# Side-chain changes in a minibinder against a putative PTS system IIABC component

The target was a putative PTS system IIABC component from Corynebacterium.

Target sequence: MTIPLSVRSPLSGTVVNLTQVPDPIFAMGTVGAGVAVIPDPGVEVVHITSPVDGLITRIMPHLFVVQPRSDVSLLVHLGVDTARLRGQGFDAKLSENSAVKQGQVVCSYAPKEIGRMGFDPIVMVVAMQHPQQLLEDVMIAGEPCEQGDRLYSL

Starting binder: MKKKEPTPEMILYAIDLAYEVSDKLGRPGDFAAKILADILEFLEGGHKEEDALEHVEKNYIPKK

Predicted starting complex, target first:
Amino acid sequence: MTIPLSVRSPLSGTVVNLTQVPDPIFAMGTVGAGVAVIPDPGVEVVHITSPVDGLITRIMPHLFVVQPRSDVSLLVHLGVDTARLRGQGFDAKLSENSAVKQGQVVCSYAPKEIGRMGFDPIVMVVAMQHPQQLLEDVMIAGEPCEQGDRLYSL
Amino acid sequence: MKKKEPTPEMILYAIDLAYEVSDKLGRPGDFAAKILADILEFLEGGHKEEDALEHVEKNYIPKK
Repeated sequence: MTIPLSVRSPLSGTVVNLTQVPDPIFAMGTVGAGVAVIPDPGVEVVHITSPVDGLITRIMPHLFVVQPRSDVSLLVHLGVDTARLRGQGFDAKLSENSAVKQGQVVCSYAPKEIGRMGFDPIVMVVAMQHPQQLLEDVMIAGEPCEQGDRLYSL
Repeated sequence: MKKKEPTPEMILYAIDLAYEVSDKLGRPGDFAAKILADILEFLEGGHKEEDALEHVEKNYIPKK
């Protein structure tokens, strides 16, 4: 019997359906299934936490991938098209192959600074290669969440 | 011919490539999503990442 994996929010904010994110790469479900979180307003620096226990298999200033199980990779992508910022507004705190616990800070970013540069600071939390219908306990869009709240289960 | 599920690393590469090509062509983000789907289908056919660049250049980038 496989124990369900709870995917916890990397930040406090407002939950949005992934299909409504202003990035078609994610909104069309091609990368995978999940939700997005609009960061709370007025916060200068957001400390992004790992949604699960696992291994950091990829990390860049604006994204990381954590692998809790051999068949699951979770992508946390900070902002829309923010690779173009080349790290400006972001600070990665860990490196690839770091073991992490759920709730451990992985990186930080400055959503207001990112917004001033013309980019949407929304955070996408995607179970890569999973179809949306396989997610369970998905948080209802429009609801506020606190960092660490369950967004969905696998 | 057996389909191969792309690895997360291959998917991340495909995302970067799709945006790069879409930017080069001056096209909007939904075009990048179409390119991404093409790249992933190509990789699912058992092709390698290094061949995906050539595939996209051949099919989407006009020659001079």

All structures and outcomes described here were predicted by computation, and none was measured in the laboratory.

## Round 1: P8→E and L36→I

Predicted affinity fell with P8→E in the binder's first helix and L36→I in its second. P8 had rested against target S73 and M128, and L36 against target I25 and T30. The variant could not be placed reliably, so neither change could be singled out, and the starting design remained the current lead.

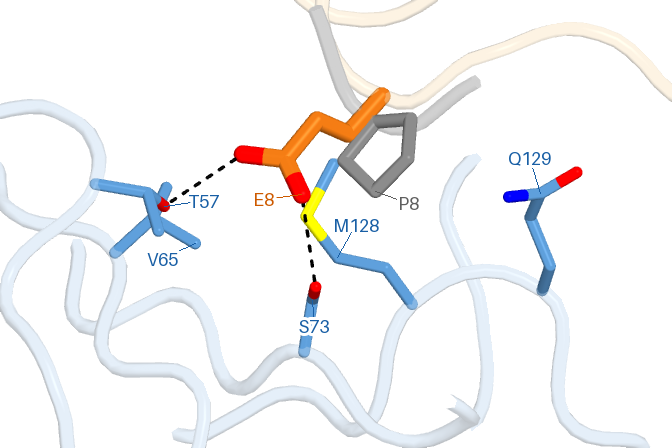
P8→E near target V65, S73, M128 and Q129, with the old side chain gray, the new one orange and target residues blue. These views use one predicted model apiece and draw its polar contacts as dashes; only those that persist from model to model count as bonds in the text.

## Round 2: Y19→E and A32→K

Combining Y19→E in helix 1 with A32→K in helix 2 left predicted affinity about level. Y19 had hydrogen-bonded to target D23 and leaned on I25, whereas E19 only grazed target H77 and A83. K32 met target I25 more fully than alanine and formed salt bridges with target D23 and D81. Gains and losses may have cancelled; the pair was not kept.

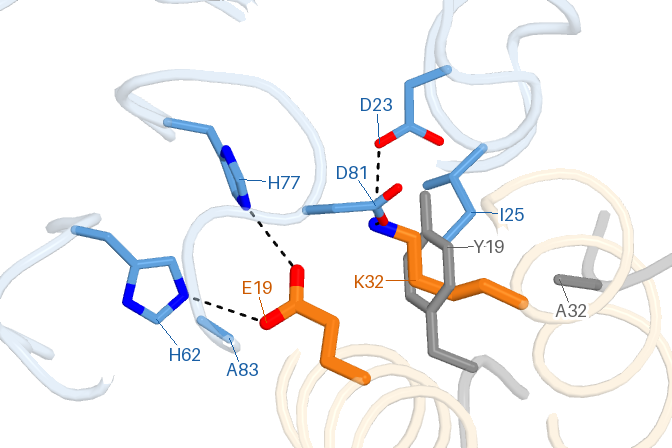
Y19→E and A32→K among target D23, I25, H77, D81 and A83.

## Round 3: E9→D

The helix 1 change E9→D was predicted to be harmless. Glutamate had only brushed target R58, so the shorter aspartate, which made no lasting contact, probably had little to lose. The current lead retained E9.

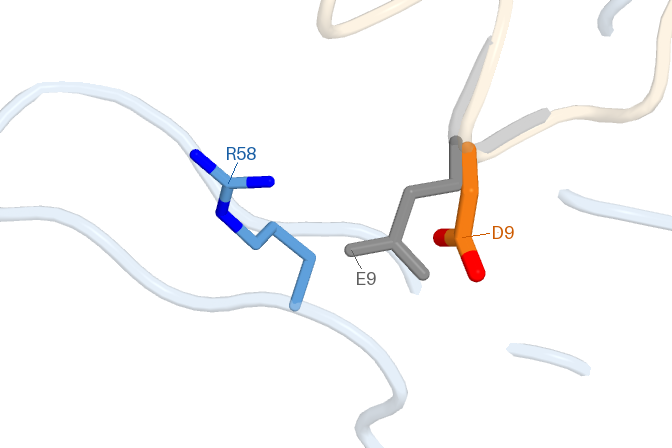
E9→D beside target R58.

## Round 4: Y19→E and L40→I

The modelled interface improved when Y19→E was paired with L40→I in helix 2, and both entered the current lead. I40 settled against target T30, which leucine had scarcely reached. E19 stayed against target I25 but lost tyrosine's hydrogen bond and lay near the like-charged target D23 and D81. Better packing may have outweighed that repulsion, although neither change was tested alone.

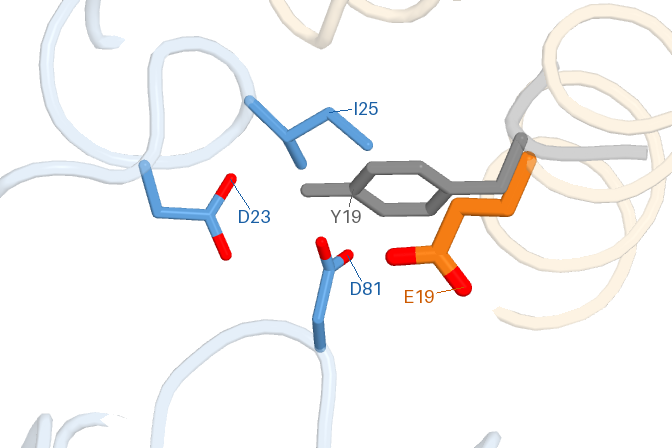
Y19→E with target D23, I25 and D81.

## Round 5: E9→D and L12→Q

Together, E9→D and L12→Q in helix 1 were predicted to destabilize the complex severely and were discarded. In the current lead, E9 formed a salt bridge with target R58, while L12 lay against target R58, L75 and M128. No dependable arrangement emerged for the variant. Polar glutamine plausibly suited this largely nonpolar patch poorly, though shortening E9 might now also have mattered.

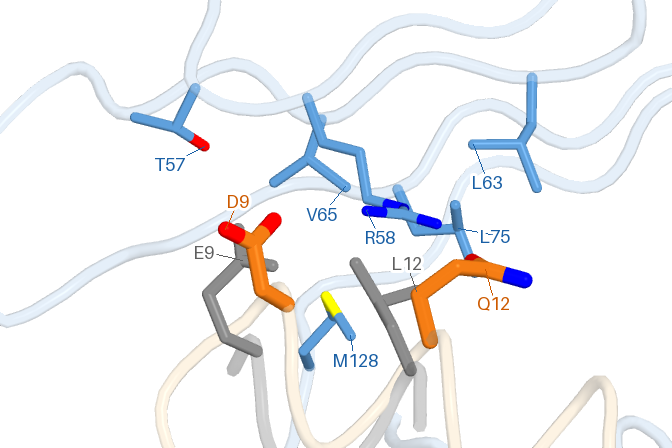
L12→Q and E9→D near target R58, L63, V65, L75 and M128.

## Round 6: L36→F and I40→A

With L36→F and I40→A in helix 2, predicted affinity decreased, and the current lead stood. F36 preserved leucine's contacts with target I25 and T30 and added V31, but A40 no longer held target T30. Elsewhere, binder D23 gained packing against target R84, while binder E5 and I15 lost theirs against target Q129 and I25, respectively. The added contacts apparently did not repay the losses.

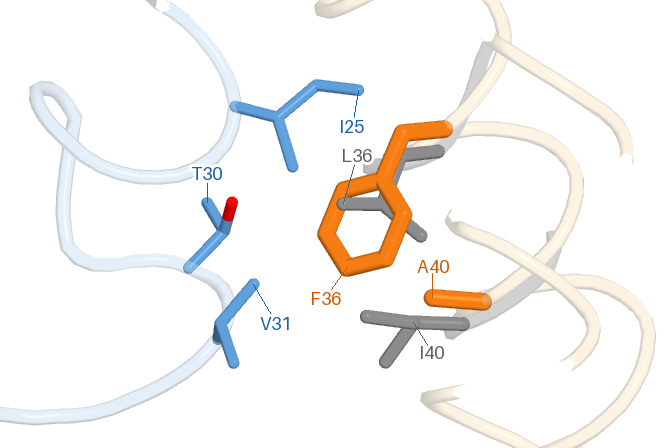
L36→F and I40→A with target I25, T30 and V31.

## Round 7: P6→H and E9→L

P6→H in the N-terminal loop and E9→L were jointly predicted to be harmful and were dropped. The backbone of P6 had hydrogen-bonded to target Q129, and E9 had paired with target R58. Leucine cannot form that salt bridge, but the variant's placement was too uncertain to establish a cause.

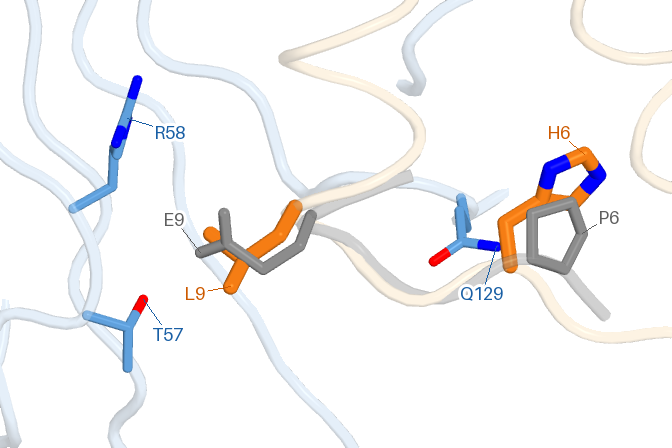
P6→H and E9→L near target T57, R58 and Q129.

## Round 8: P8→V

The modelled interface deteriorated with P8→V alone, so proline stayed. Valine touched the same target residues, S73 and M128, and binder D23 gained packing against target R84. These contacts did not explain the result; proline's rigid ring may have helped shape the start of helix 1.

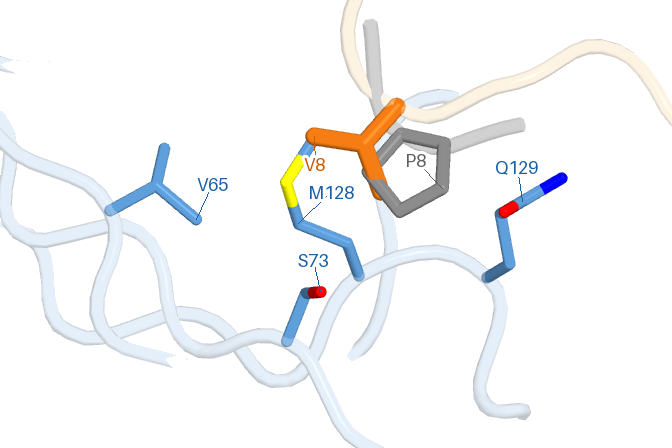
P8→V beside target V65, S73, M128 and Q129.

## Round 9: E9→L and L36→S

Introducing E9→L with L36→S made predicted affinity fall, and neither was retained. The changes removed the charge facing target R58 and the hydrophobic bulk covering target I25 and T30. Either loss could have contributed, and no trustworthy bound structure was available to distinguish them.

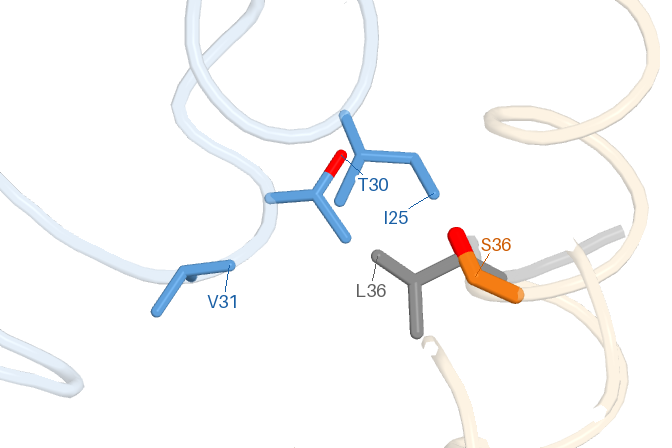
L36→S near target I25, T30 and V31.

## Round 10: D16→F and I40→A

D16→F in helix 1, combined with I40→A, was predicted to destabilize the complex, and the pair was set aside. D16 had lacked a stable partner, whereas I40 had rested on target T30. The new contacts could not be assigned with confidence. Both variants carrying A40 had lost ground, which implicated the truncation without isolating it.

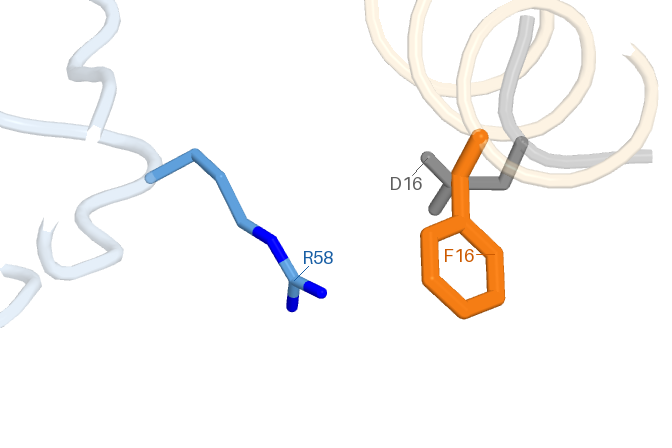
D16→F beside target R58.

## Round 11: D16→I and P28→F

Predicted affinity rose with D16→I and, in the loop between the helices, P28→F. Neither original residue had engaged the target consistently, but I16 now lay against target M60 and F28 against target R84. Both changes were carried forward, and their joint benefit plausibly came from burying more nonpolar surface.

Binder E19 also gained a hydrogen bond to target H77, and binder D23 gained packing against target R84. Binder L12 exchanged target L75 and M128 for L63, and binder E5 lost its packing against target Q129.

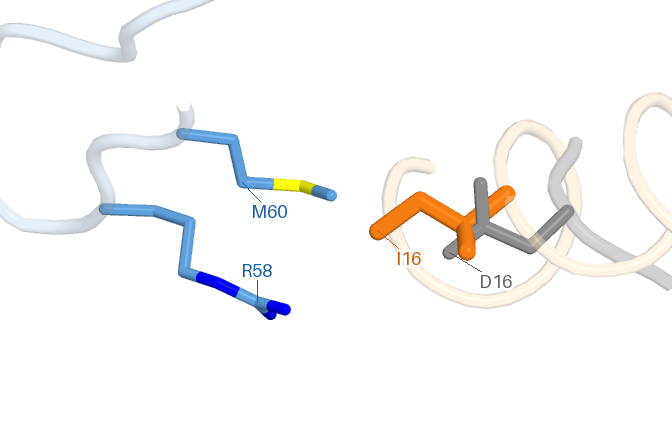
D16→I with target R58 and M60.

## Round 12: E19→H and A32→Y

E19→H and A32→Y brought a steep decrease in predicted affinity and were rejected. E19, although close to the like-charged target D23, had hydrogen-bonded to target H77 and touched A83; binder A32 had sat against target I25. Two rings may have crowded this region, but the variant yielded no reliable binding geometry to check.

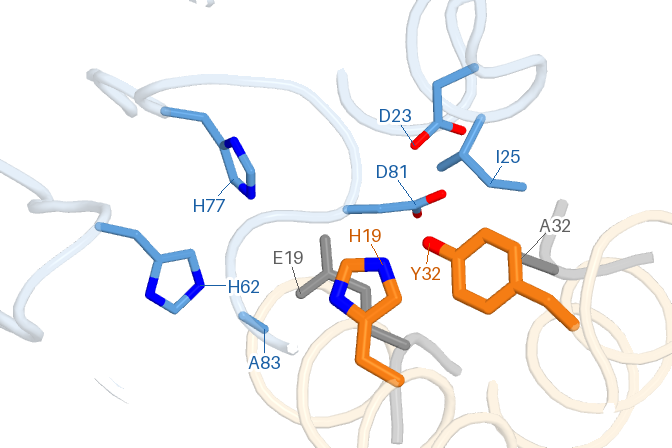
E19→H and A32→Y among target D23, I25, H62, H77, D81 and A83.

## Round 13: A33→H

On its own, A33→H in helix 2 was predicted to stabilize the complex, and it joined the current lead. Alanine had contacted only target P24. Histidine spread across target P24, I25 and M28 and hydrogen-bonded to target T30, suggesting that its ring filled unused space while satisfying a polar group.

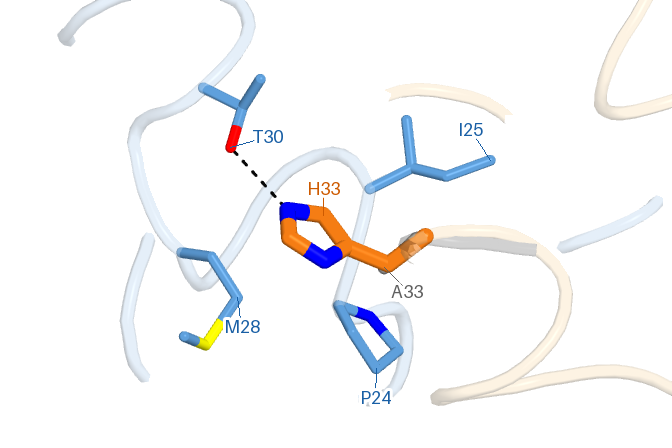
A33→H with target P24, I25, M28 and T30.

## Round 14: T7→S and A32→K

Predicted affinity increased with the loop change T7→S and A32→K, and both were adopted. Like threonine, S7 only skimmed target Q129. K32 maintained contact with target I25 and added salt bridges to target D23 and D81. Binder H33 gained packing against target T30, while binder P8 lost target M128. Charge pairing was the likeliest explanation, though it was not isolated, and the same bridges had brought no net gain alongside Y19→E in round 2.

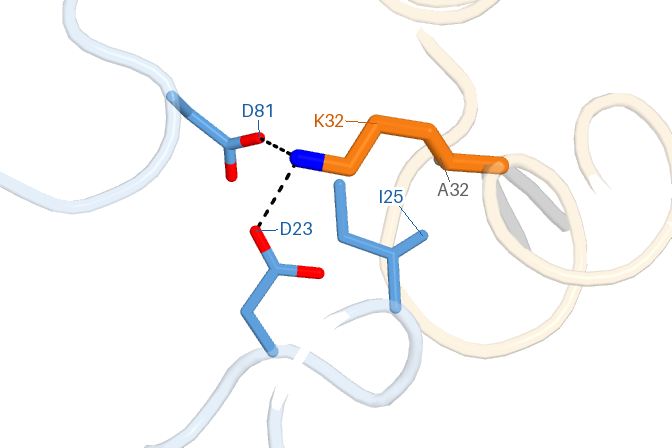
A32→K with target D23, I25 and D81.

## Round 15: I11→D

I11→D in helix 1 made little difference to predicted affinity and was not taken up. Isoleucine had contacted target M128 and Q129; aspartate kept only Q129 but added a hydrogen bond to it. The backbone hydrogen bond to target Q129 passed from binder P6 to S7, binder P8 also met Q129, and binder L12 lost target L63. The new contacts may have offset the lost hydrophobic ones.

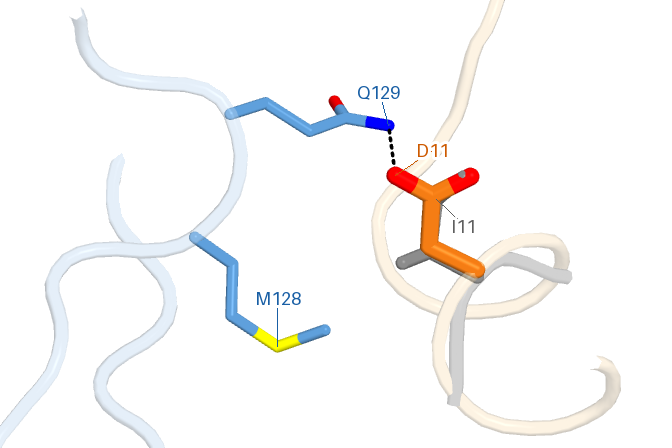
I11→D beside target M128 and Q129.

## Round 16: P6→L and K64→N

The terminal loop changes P6→L and K64→N were together predicted to be helpful and were kept. L6 preserved the backbone hydrogen bond to target Q129, and binder position 64 had no persistent contact before or after. Binder P8 regained target M128, hinting at a loop adjustment, but the changed residues' own contacts did not explain the gain.

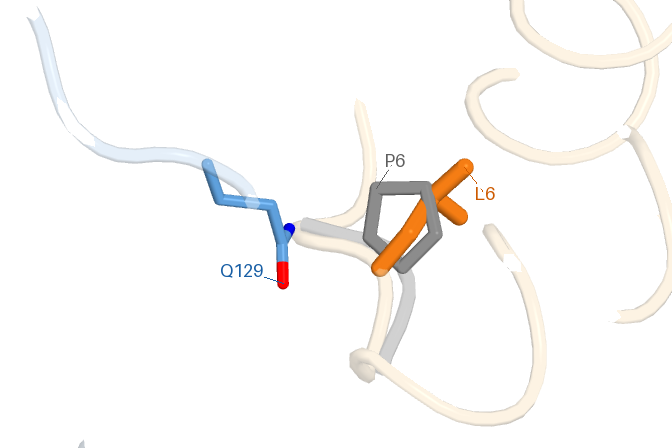
P6→L beside target Q129.

## The resulting design and the target's preferences

The design from round 16 was the best overall, with a confidently modelled interface and predicted affinity far above that of the start. It carried P6→L, T7→S, D16→I, Y19→E, P28→F, A32→K, A33→H, L40→I and K64→N.

Final binder: MKKKELSPEMILYAIILAEEVSDKLGRFGDFKHKILADIIEFLEGGHKEEDALEHVEKNYIPKN

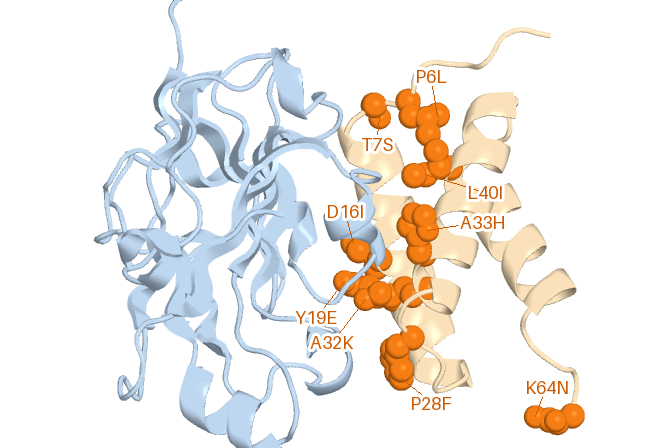
The whole final complex, with the target pale blue, the binder pale orange and side chains that differ from the start as orange spheres.

The predictions favored a largely nonpolar face on binder helix 1: P8 against target S73 and M128, L12 against target R58, L63 and V65, I15 against target V31, and I16 against target M60. The preceding loop offered a backbone hydrogen bond to target Q129, and binder position 11 accepted either isoleucine or aspartate.

Further along, the favored design used acidic residues, with E19 hydrogen-bonding to target H62 and H77 and binder D23 pairing with target R84 and R86. Its aromatic F28 covered target D81 and R84. On helix 2, the predictions favored lysine at 32 for target D23 and D81, leucine at 36 for target I25 and T30, and histidine at 33, the only gain isolated by a single change, for target P24, I25, M28 and T30.

The predictions argued against valine in place of binder P8. Less conclusively, because these changes came in pairs, they disfavored histidine at 6, glutamate at 8, leucine at 9, replacing L36 and truncating I40, although positions 9 and 40 were not among the final contacts. The largest predicted losses accompanied polar glutamine at 12 and the combination of rings at 19 and 32.